# Side-chain replacements in an antibody against a phage-related protein

The target is a phage-related protein from Enterobacterales, possibly a single domain of it. The site spans several strands, their adjoining loops and a helical stretch, and the binder is an antibody Fv. Every structure and effect on binding described here is computed, not measured.

Target sequence: MSGELIKVSEHTSVYRGFSIIRCPRTATNPITRYRISQGDQSFGLFDALGQATSYINELHGMRNSA

Starting Fv: VH: QVQLVQSGAEVKKPGSSVKVSCKASGGTSSSYNFSWVRQAPGQGLEWMGWILTNLGLTNYAQKFQGRVIITADESSNTAYMELNSLKSEDTAVYYCAKPPPITDPDDDDDDGHGLAIWGQGTMVTVSS VL: DIVLTQTPLSLPVSLGDQASISCRSSQSVLSSDGNTYLHWYLQKPGQSPKLLIYKVSNRFSGVPDRFSGSGSGTDFTLKISRVEAEDLGVYFCSQSLRPPRQTFGAGTKLELK

The predicted pose of the binder on its target:
């Protein structure tokens, strides 16, 4: 099954059944982050959208080995 | 307040299989992230694998790959762990556990990584 | 695989003592997101494990302030400032750098002298 990244709002995309939430910068967290979630469960915070999609692929069991 | 209730103790012969259930209750979520952790008598904790119930996604620890099958019944918020080809060293208490839900998605500390909610455990005894 | 090594394996104490338990990881558990995913659990006899400390130093809800966690890099410590009878049991460190996967240390038994 190929994955398609679908932007569903300004801060939320859906990829392979997971939500990727763009977390805004704050005074204590000055780096934009991307949270992978499913329901009320977190599967990590990432510095880049591509890192988040790669991790979702890993959760689905896809291998990136040569 | 989610609670995890597991099936009862089992006595099994070597070479057989066991299937332990873990039902989440007291919550309203349609999806749960269950880990399975076992503990042999007098020993430490050993993560076996995981399921995300609404997607049916599983990952297994390498030690159990090929012998463990983790499944779910999404409609009842129940996960199952089946361990095949049982040996005496599989005698252990088997736990299901999950992280707490996130309540503030912008808070780095509220990320749900620790296993805060544990079932009562299921003793599986494998004896010849 | 990340291996967690706990020392000591057994820690005899008197009530009221300070206790210190060490956990060393074979590689860093610091994520690129700036968080360090090192946790502590207490398992009392006949009970399920209970989460005490998450991400090095954060006390889980209901955990008394006599419990504190510290550390960085690969070296982590759990301290109990004044041991009470309810604190006796086995303490485990764990890491969850790549959720949902976790590994656990072998445990440290906190017991009366």
């Amino acid at each position: 099954m190929s994955g398609e990244l679908i932007k569903v709002s300004e801060h939320t995309s859906v990829y392979r059944g997971f939500s990727i939430i763009r977390c805004p910068r704050t005074a204590t967290n000055p780096i934009t982050r991307y949270r992978i979630s499913q329901g009320d469960q977190s599967f990590g915070l990432f510095d880049a959208l591509g890192q988040a999609t790669s991790y979702i692929n890993e959760l689905h069991g896809m291998r990136n080995s040569a | 307040q989610v609670q995890l209730v597991q099936s009862g103790a089992e006595v099994k012969k070597p070479g057989s299989s066991v299937k332990v259930s873990c039902k989440a209750s007291g919550g309203t979520s349609s999806s749960y992230n269950f880990s399975w952790v076992r503990q042999a008598p007098g020993q430490g904790l050993e993560w076996m694998g995981w399921i995300l119930t609404n997607l049916g996604l599983t990952n297994y620890a390498q030690k159990f790959q090929g012998r463990v099958i983790i499944t779910a019944d999404e409609s009842s918020n129940t996960a199952y762990m089946e361990l095949n080809s049982l040996k005496s060293e599989d005698t252990a208490v088997y736990y299901c556990a999950k992280p707490p839900p996130i309540t503030d998605p912008d808070d780095d500390d509220d990320d749900g990584h620790g296993l805060a909610i544990w079932g009562q455990g299921t003793m599986v005894t494998v004896s010849s | 695989d990340i291996v967690l090594t706990q020392t000591p394996l057994s820690l005899p104490v008197s009530l009221g003592d300070q206790a210190s338990i060490s956990c060393r990881s074979s590689q860093s558990v610091l994520s690129s997101d700036g968080n360090t995913y090192l946790h502590w659990y207490l398992q009392k006899p006949g009970q399920s494990p209970k989460l005490l400390i998450y991400k090095v130093s954060n006390r889980f809800s209901g955990v008394p302030d006599r419990f504190s966690g510290s550390g960085s890099g690969t070296d982590f410590t759990l301290k109990i400032s004044r041991v009470e009878a309810e604190d006796l049991g086995v303490y485990f460190c764990s890491q969850s750098l790549r959720p949902p996967r976790q590994t656990f240390g072998a445990g440290t038994k906190l017991e009366l002298k």

Numbering runs sequentially along each chain, without an antibody scheme. At the start, heavy-chain CDR-H2 covers target Phe18, Gln38 and Phe43, the acidic CDR-H3 reaches target Arg33 and Arg35, and light-chain CDR-L3 meets target Tyr55. Each candidate is made from the incumbent, the best design so far, and compared with it.

## Heavy-chain H113T

Heavy-chain His113, in CDR-H3, has no persistent contact with the target. With threonine there, predicted binding is essentially unchanged, and the incumbent stays. Threonine does not engage the target either, which probably explains the indifference.

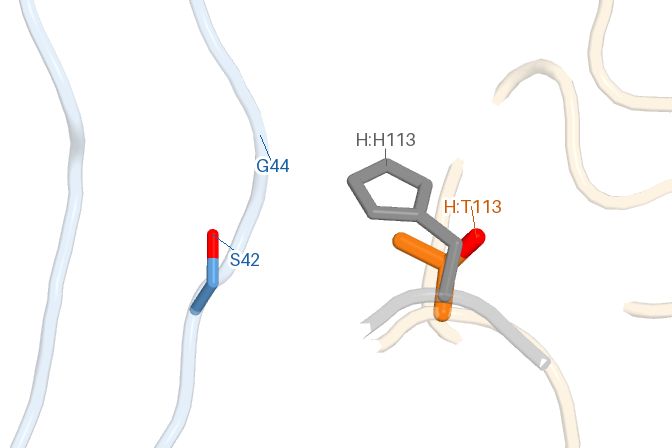
Heavy-chain H113T, with the old side chain in gray, the new one in orange, and target Ser42 and Gly44 in blue. These views use one predicted model apiece and draw its polar contacts as dashes; the discussion ignores those that don't recur across predictions.

## Heavy-chain D106Y

Heavy-chain Asp106, also in CDR-H3, only grazes target Cys23 and Pro24. Replacing it with tyrosine is expected to enhance affinity, and this candidate becomes the incumbent. The ring lies against target His11, Ile21 and Cys23. That largely nonpolar patch probably suits a broad aromatic side chain better than a short carboxylate that prefers water.

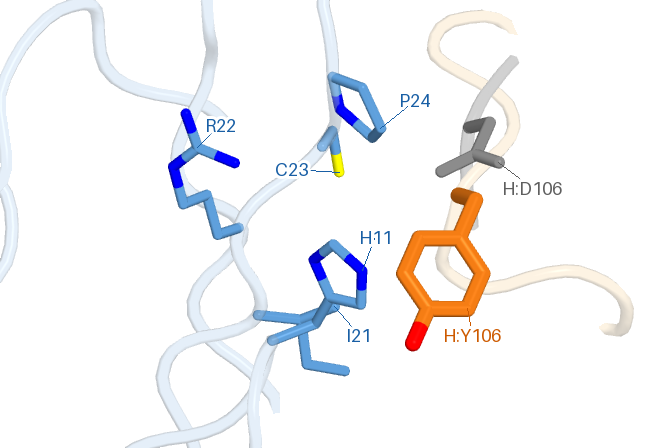
Heavy-chain D106Y beside target His11, Ile21, Cys23 and Pro24.

## Heavy-chain I102E

Heavy-chain Ile102 in CDR-H3 rests against target Asp40 and Ser42 and shares a main-chain hydrogen bond with that aspartate. The glutamate candidate ranks worse and is set aside. It keeps the main-chain bond and adds a salt bridge to target Arg35 and a hydrogen bond to target Ser37, while light-chain Arg98 loses its bond to target Tyr55. The new polar contacts may not repay the cost of stripping water from a charge.

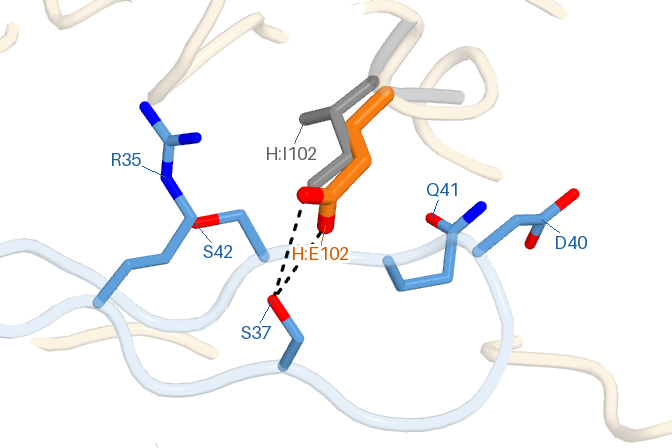
Heavy-chain I102E among target Arg35, Ser37, Asp40 and Ser42.

## Heavy-chain S29Y

In CDR-H1, heavy-chain Ser29 just brushes target Asp40. Tyrosine ranks about the same and is not kept. Its ring finds no lasting partner, so the added bulk apparently goes unused.

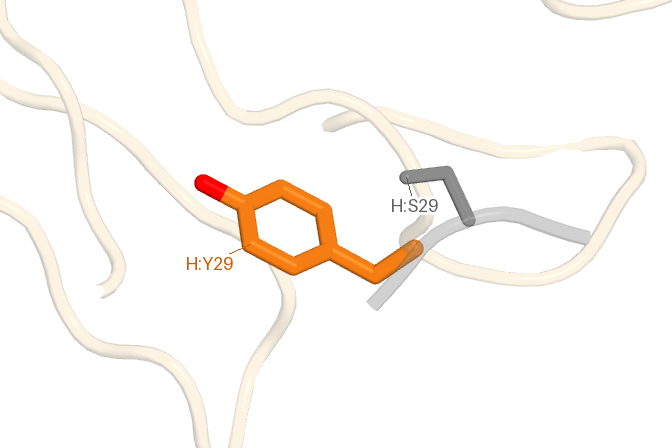
Heavy-chain S29Y, with the old binder overlaid on the new pose and no target residue near enough to draw.

## Light-chain D33Y

Light-chain Asp33, in CDR-L1, touches target Leu45. Tyrosine brings a predicted gain and is carried forward. It contacts target Arg33 as well as Leu45, and heavy-chain Ile102 now leans on target Arg35 in place of heavy-chain Asp111. A ring plausibly covers the leucine and the aliphatic stem of an arginine better than aspartate can.

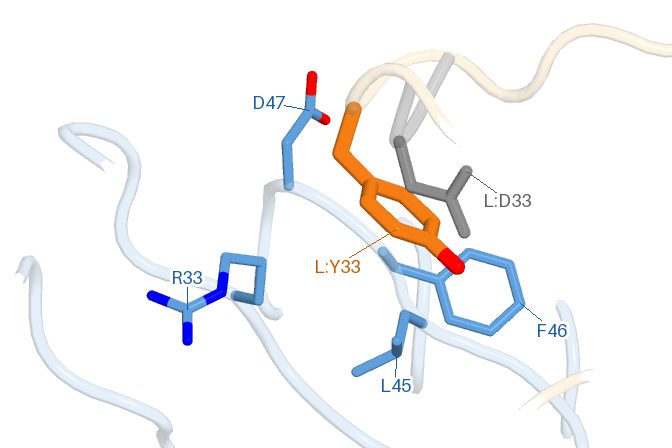
Light-chain D33Y with target Arg33, Leu45, Phe46 and Asp47.

## Heavy-chain I102L

Heavy-chain Ile102 now sits against target Arg35, Asp40 and Ser42. Leucine leaves predicted binding much as it was, so isoleucine stays. The same contacts and main-chain bond survive, suggesting that the position of the branch matters little here.

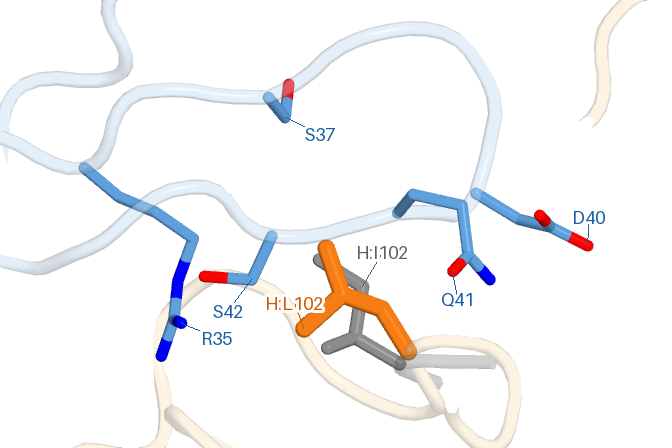
Heavy-chain I102L next to target Arg35, Asp40 and Ser42.

## Heavy-chain I102E with light-chain Tyr33 present

Glutamate again replaces heavy-chain Ile102, whose neighbors now include target Arg35 alongside Asp40 and Ser42. This candidate ranks level with the incumbent and is not adopted. Glutamate keeps the main-chain bond, touches target Gln41 and Ser42, and hydrogen-bonds to the serine's backbone, while heavy-chain Asp111 loses its salt bridge to target Arg35. Its effect seems to depend on context, but neither background yields a predicted gain.

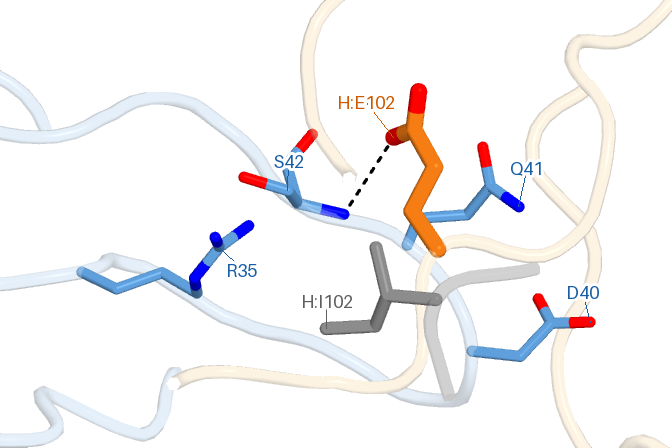
Heavy-chain I102E with target Arg35, Asp40, Gln41 and Ser42.

## Light-chain Y33M

Light-chain Tyr33 lies over target Arg33 and Leu45. Methionine is expected to leave affinity about the same, and tyrosine is retained. The flexible chain keeps both contacts and reaches target Ile31, Phe46 and Asp47, though heavy-chain Tyr106 loses target His11. Aromaticity therefore seems dispensable at this position.

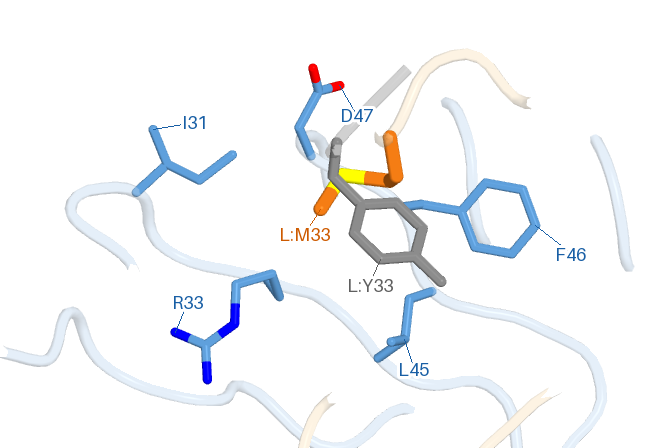
Light-chain Y33M beside target Ile31, Arg33, Leu45, Phe46 and Asp47.

## Light-chain Y33W

The same light-chain tyrosine, on target Arg33 and Leu45, is replaced by tryptophan. Predicted binding is unchanged, as is the incumbent. Tryptophan adds contact with target Phe46 and a backbone hydrogen bond with target Asn29. Once a sizeable uncharged side chain covers this patch, further contacts appear to add little.

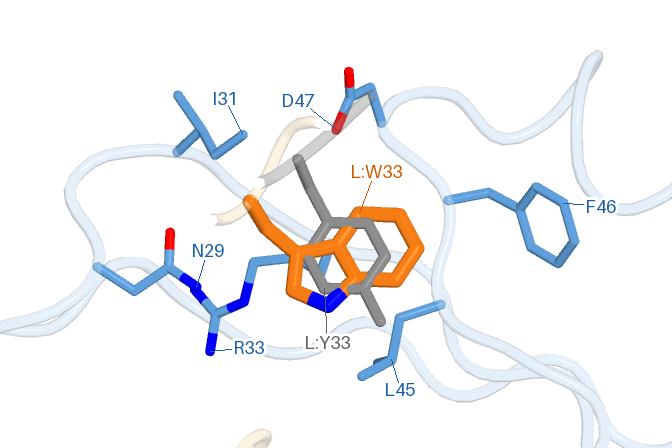
Light-chain Y33W near target Asn29, Arg33, Leu45 and Phe46.

## Heavy-chain N33L

Heavy-chain Asn33, in CDR-H1, contacts target Gln41 and Phe43. With leucine, predicted binding is improved, giving a new incumbent. Leucine has the same partners, but heavy-chain Trp50 shifts from target Phe43 to Leu59, which heavy-chain Leu57 releases, and light-chain Pro100 gains contact with target Phe43. A hydrocarbon probably suits the phenyl ring better than an amide does, although the rearrangement may also contribute.

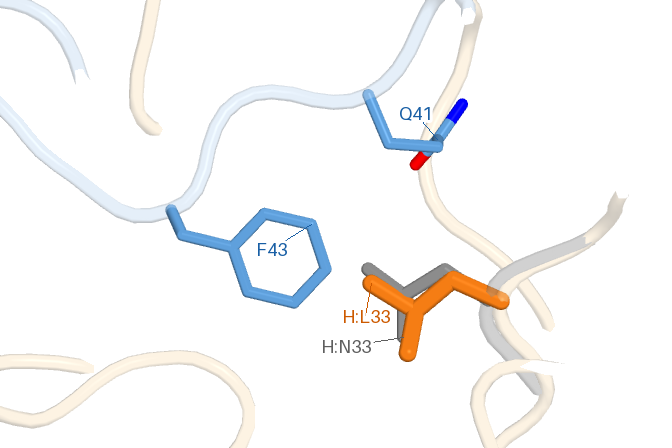
Heavy-chain N33L against target Gln41 and Phe43.

## Heavy-chain P105Y

Heavy-chain Pro105 in CDR-H3 touches target Ile21 and makes a backbone hydrogen bond with target Arg35. Tyrosine gives neither a predicted gain nor a loss, so proline stays. Both interactions persist, and tyrosine also reaches target Ser37 and bonds to the backbone of target Gly39. These additions may be offset at target Arg35, which loses its contact with heavy-chain Ile102 and its salt bridge with heavy-chain Asp111.

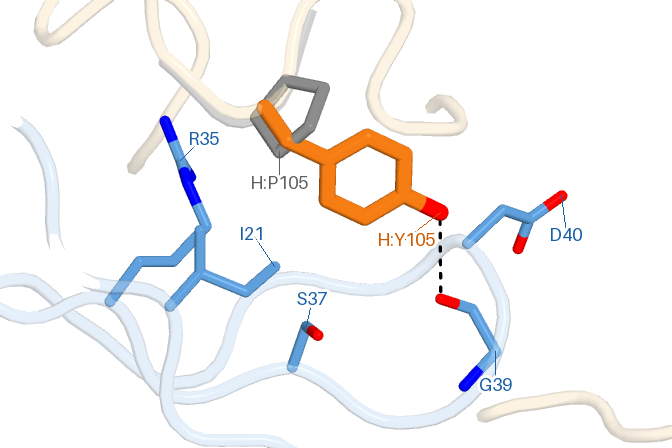
Heavy-chain P105Y with target Ile21, Arg35, Ser37 and Gly39.

## Light-chain P100L

Light-chain Pro100, in CDR-L3, rests on target Phe43. Leucine is expected to reduce affinity and is dropped. It still meets the phenylalanine, but light-chain Tyr33 loses its packing against target Arg33 and Leu45, and heavy-chain Pro105 leaves target Ile21. Despite new heavy-chain contacts with target Gln38 and Gln41, the Fv may sit less well without proline's restraint on the loop.

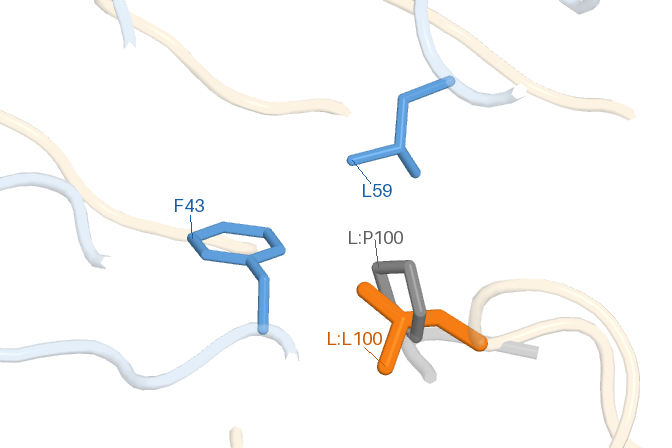
Light-chain P100L beside target Phe43 and Leu59.

## Light-chain R98W

Light-chain Arg98, in the same loop, lies along target Tyr55 and makes a backbone hydrogen bond with it. The tryptophan replacement produces a predicted loss, and arginine remains. The indole touches target Tyr55 and Glu58, but the hydrogen bond disappears, and heavy-chain Ile102 and Pro105 lose packing contacts. Those losses could be responsible, as could removing a positive charge near the target glutamate.

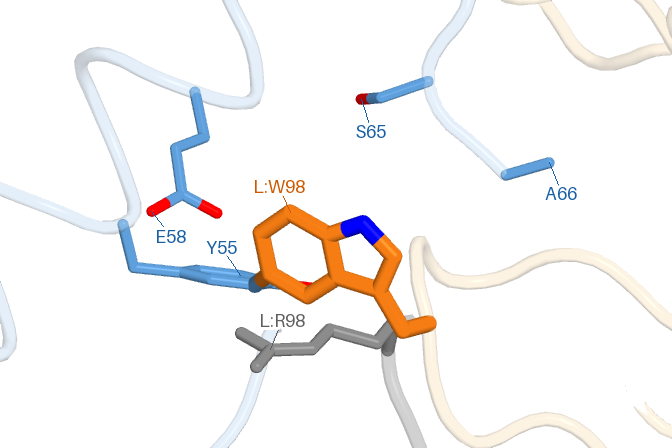
Light-chain R98W with target Tyr55, Glu58, Ser65 and Ala66.

## Heavy-chain N54S

Heavy-chain Asn54 in CDR-H2 hydrogen-bonds to target Gln38. The serine candidate ranks alongside the incumbent and is not taken up. Serine bonds to the same glutamine, so either small polar residue seems adequate.

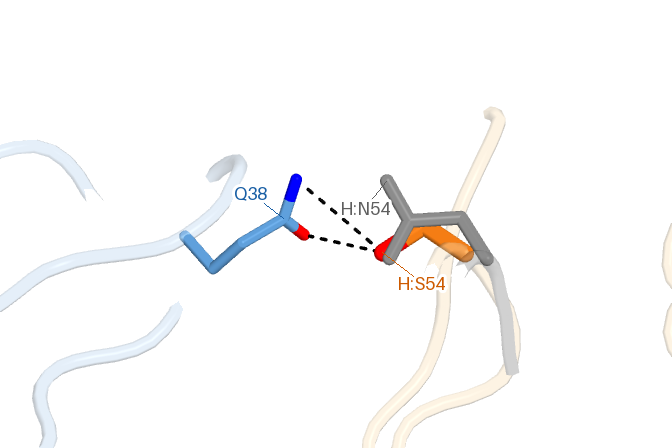
Heavy-chain N54S next to target Gln38.

## Heavy-chain P105K

Lysine replaces heavy-chain Pro105, the neighbor of target Ile21 and Arg35. Predicted binding holds steady, and proline is kept. Lysine preserves the isoleucine contact and the backbone bond, while heavy-chain Tyr106 loses target Cys23. Proline, tyrosine and lysine all supply those same local interactions, which may explain the tolerance.

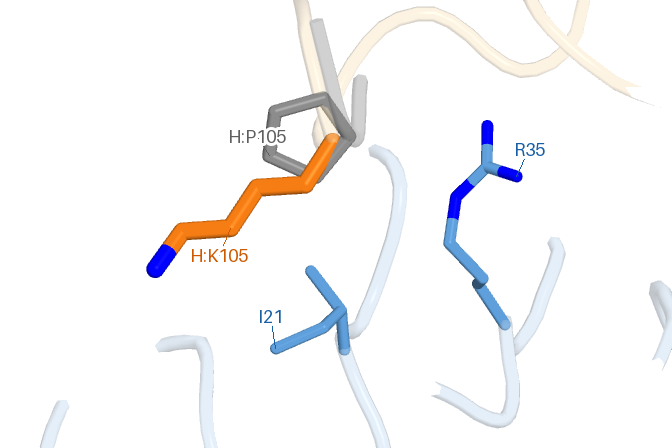
Heavy-chain P105K with target Ile21 and Arg35.

## Heavy-chain L52M

Heavy-chain Leu52, in CDR-H2, nestles among target Phe18, Gln38 and Phe43. Methionine causes a large predicted loss and is discarded. It touches the same residues, while heavy-chain Leu33 loses target Gln41 and heavy-chain Asn54 gains packing against target Gln38. These contacts do not explain so large an effect. Leucine's compact, branched shape may simply fit better than a flexible chain.

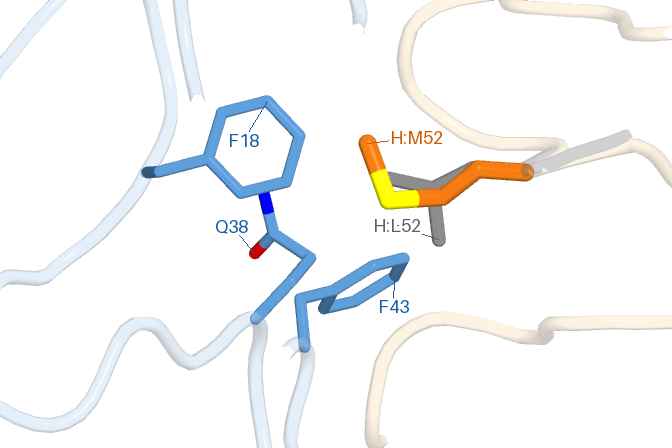
Heavy-chain L52M among target Phe18, Gln38 and Phe43.

## Heavy-chain N33L and D106Y with light-chain D33Y

The best design carries these three replacements and ranks far better than the starting Fv. Its interface is predicted with moderate confidence.

Final Fv: VH: QVQLVQSGAEVKKPGSSVKVSCKASGGTSSSYLFSWVRQAPGQGLEWMGWILTNLGLTNYAQKFQGRVIITADESSNTAYMELNSLKSEDTAVYYCAKPPPITDPYDDDDDGHGLAIWGQGTMVTVSS VL: DIVLTQTPLSLPVSLGDQASISCRSSQSVLSSYGNTYLHWYLQKPGQSPKLLIYKVSNRFSGVPDRFSGSGSGTDFTLKISRVEAEDLGVYFCSQSLRPPRQTFGAGTKLELK

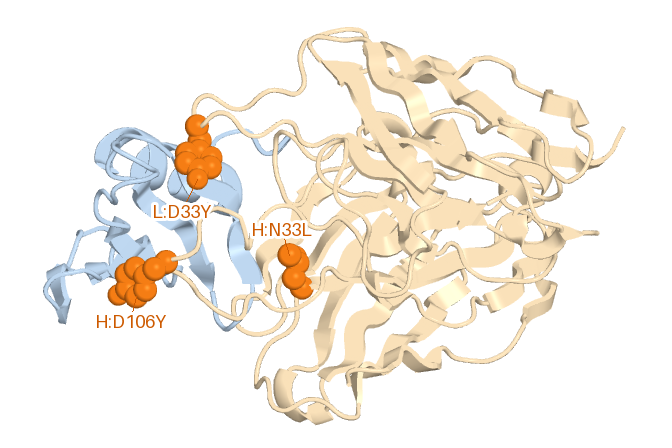
The whole final complex, with the target in pale blue, the binder in pale orange and the replaced side chains as orange spheres.

## What this target wants from a binder

The predictions favor more nonpolar surface where short polar residues face hydrophobic parts of the target. That means tyrosine at heavy-chain 106 over target Ile21 and Cys23, leucine at heavy-chain 33 against target Phe43, and tyrosine, methionine or tryptophan at light-chain 33 over target Arg33 and Leu45.

They also favor keeping heavy-chain Leu52 between target Phe18 and Phe43, light-chain Pro100 on target Phe43, and light-chain Arg98 on target Tyr55. Heavy-chain 102 accepts isoleucine or leucine, heavy-chain 54 either asparagine or serine, and heavy-chain 105 quite varied side chains. Heavy-chain Asp108 and Asp111 form modelled salt bridges with target Arg33 and Arg35, respectively, though no replacement tests their value.

The predictions argue against methionine at heavy-chain 52 above all, and against leucine at light-chain 100 and tryptophan at light-chain 98. Glutamate at heavy-chain 102 is neutral at best, and the replacements at heavy-chain 29 and 113, which scarcely engage the target, offer no predicted gain.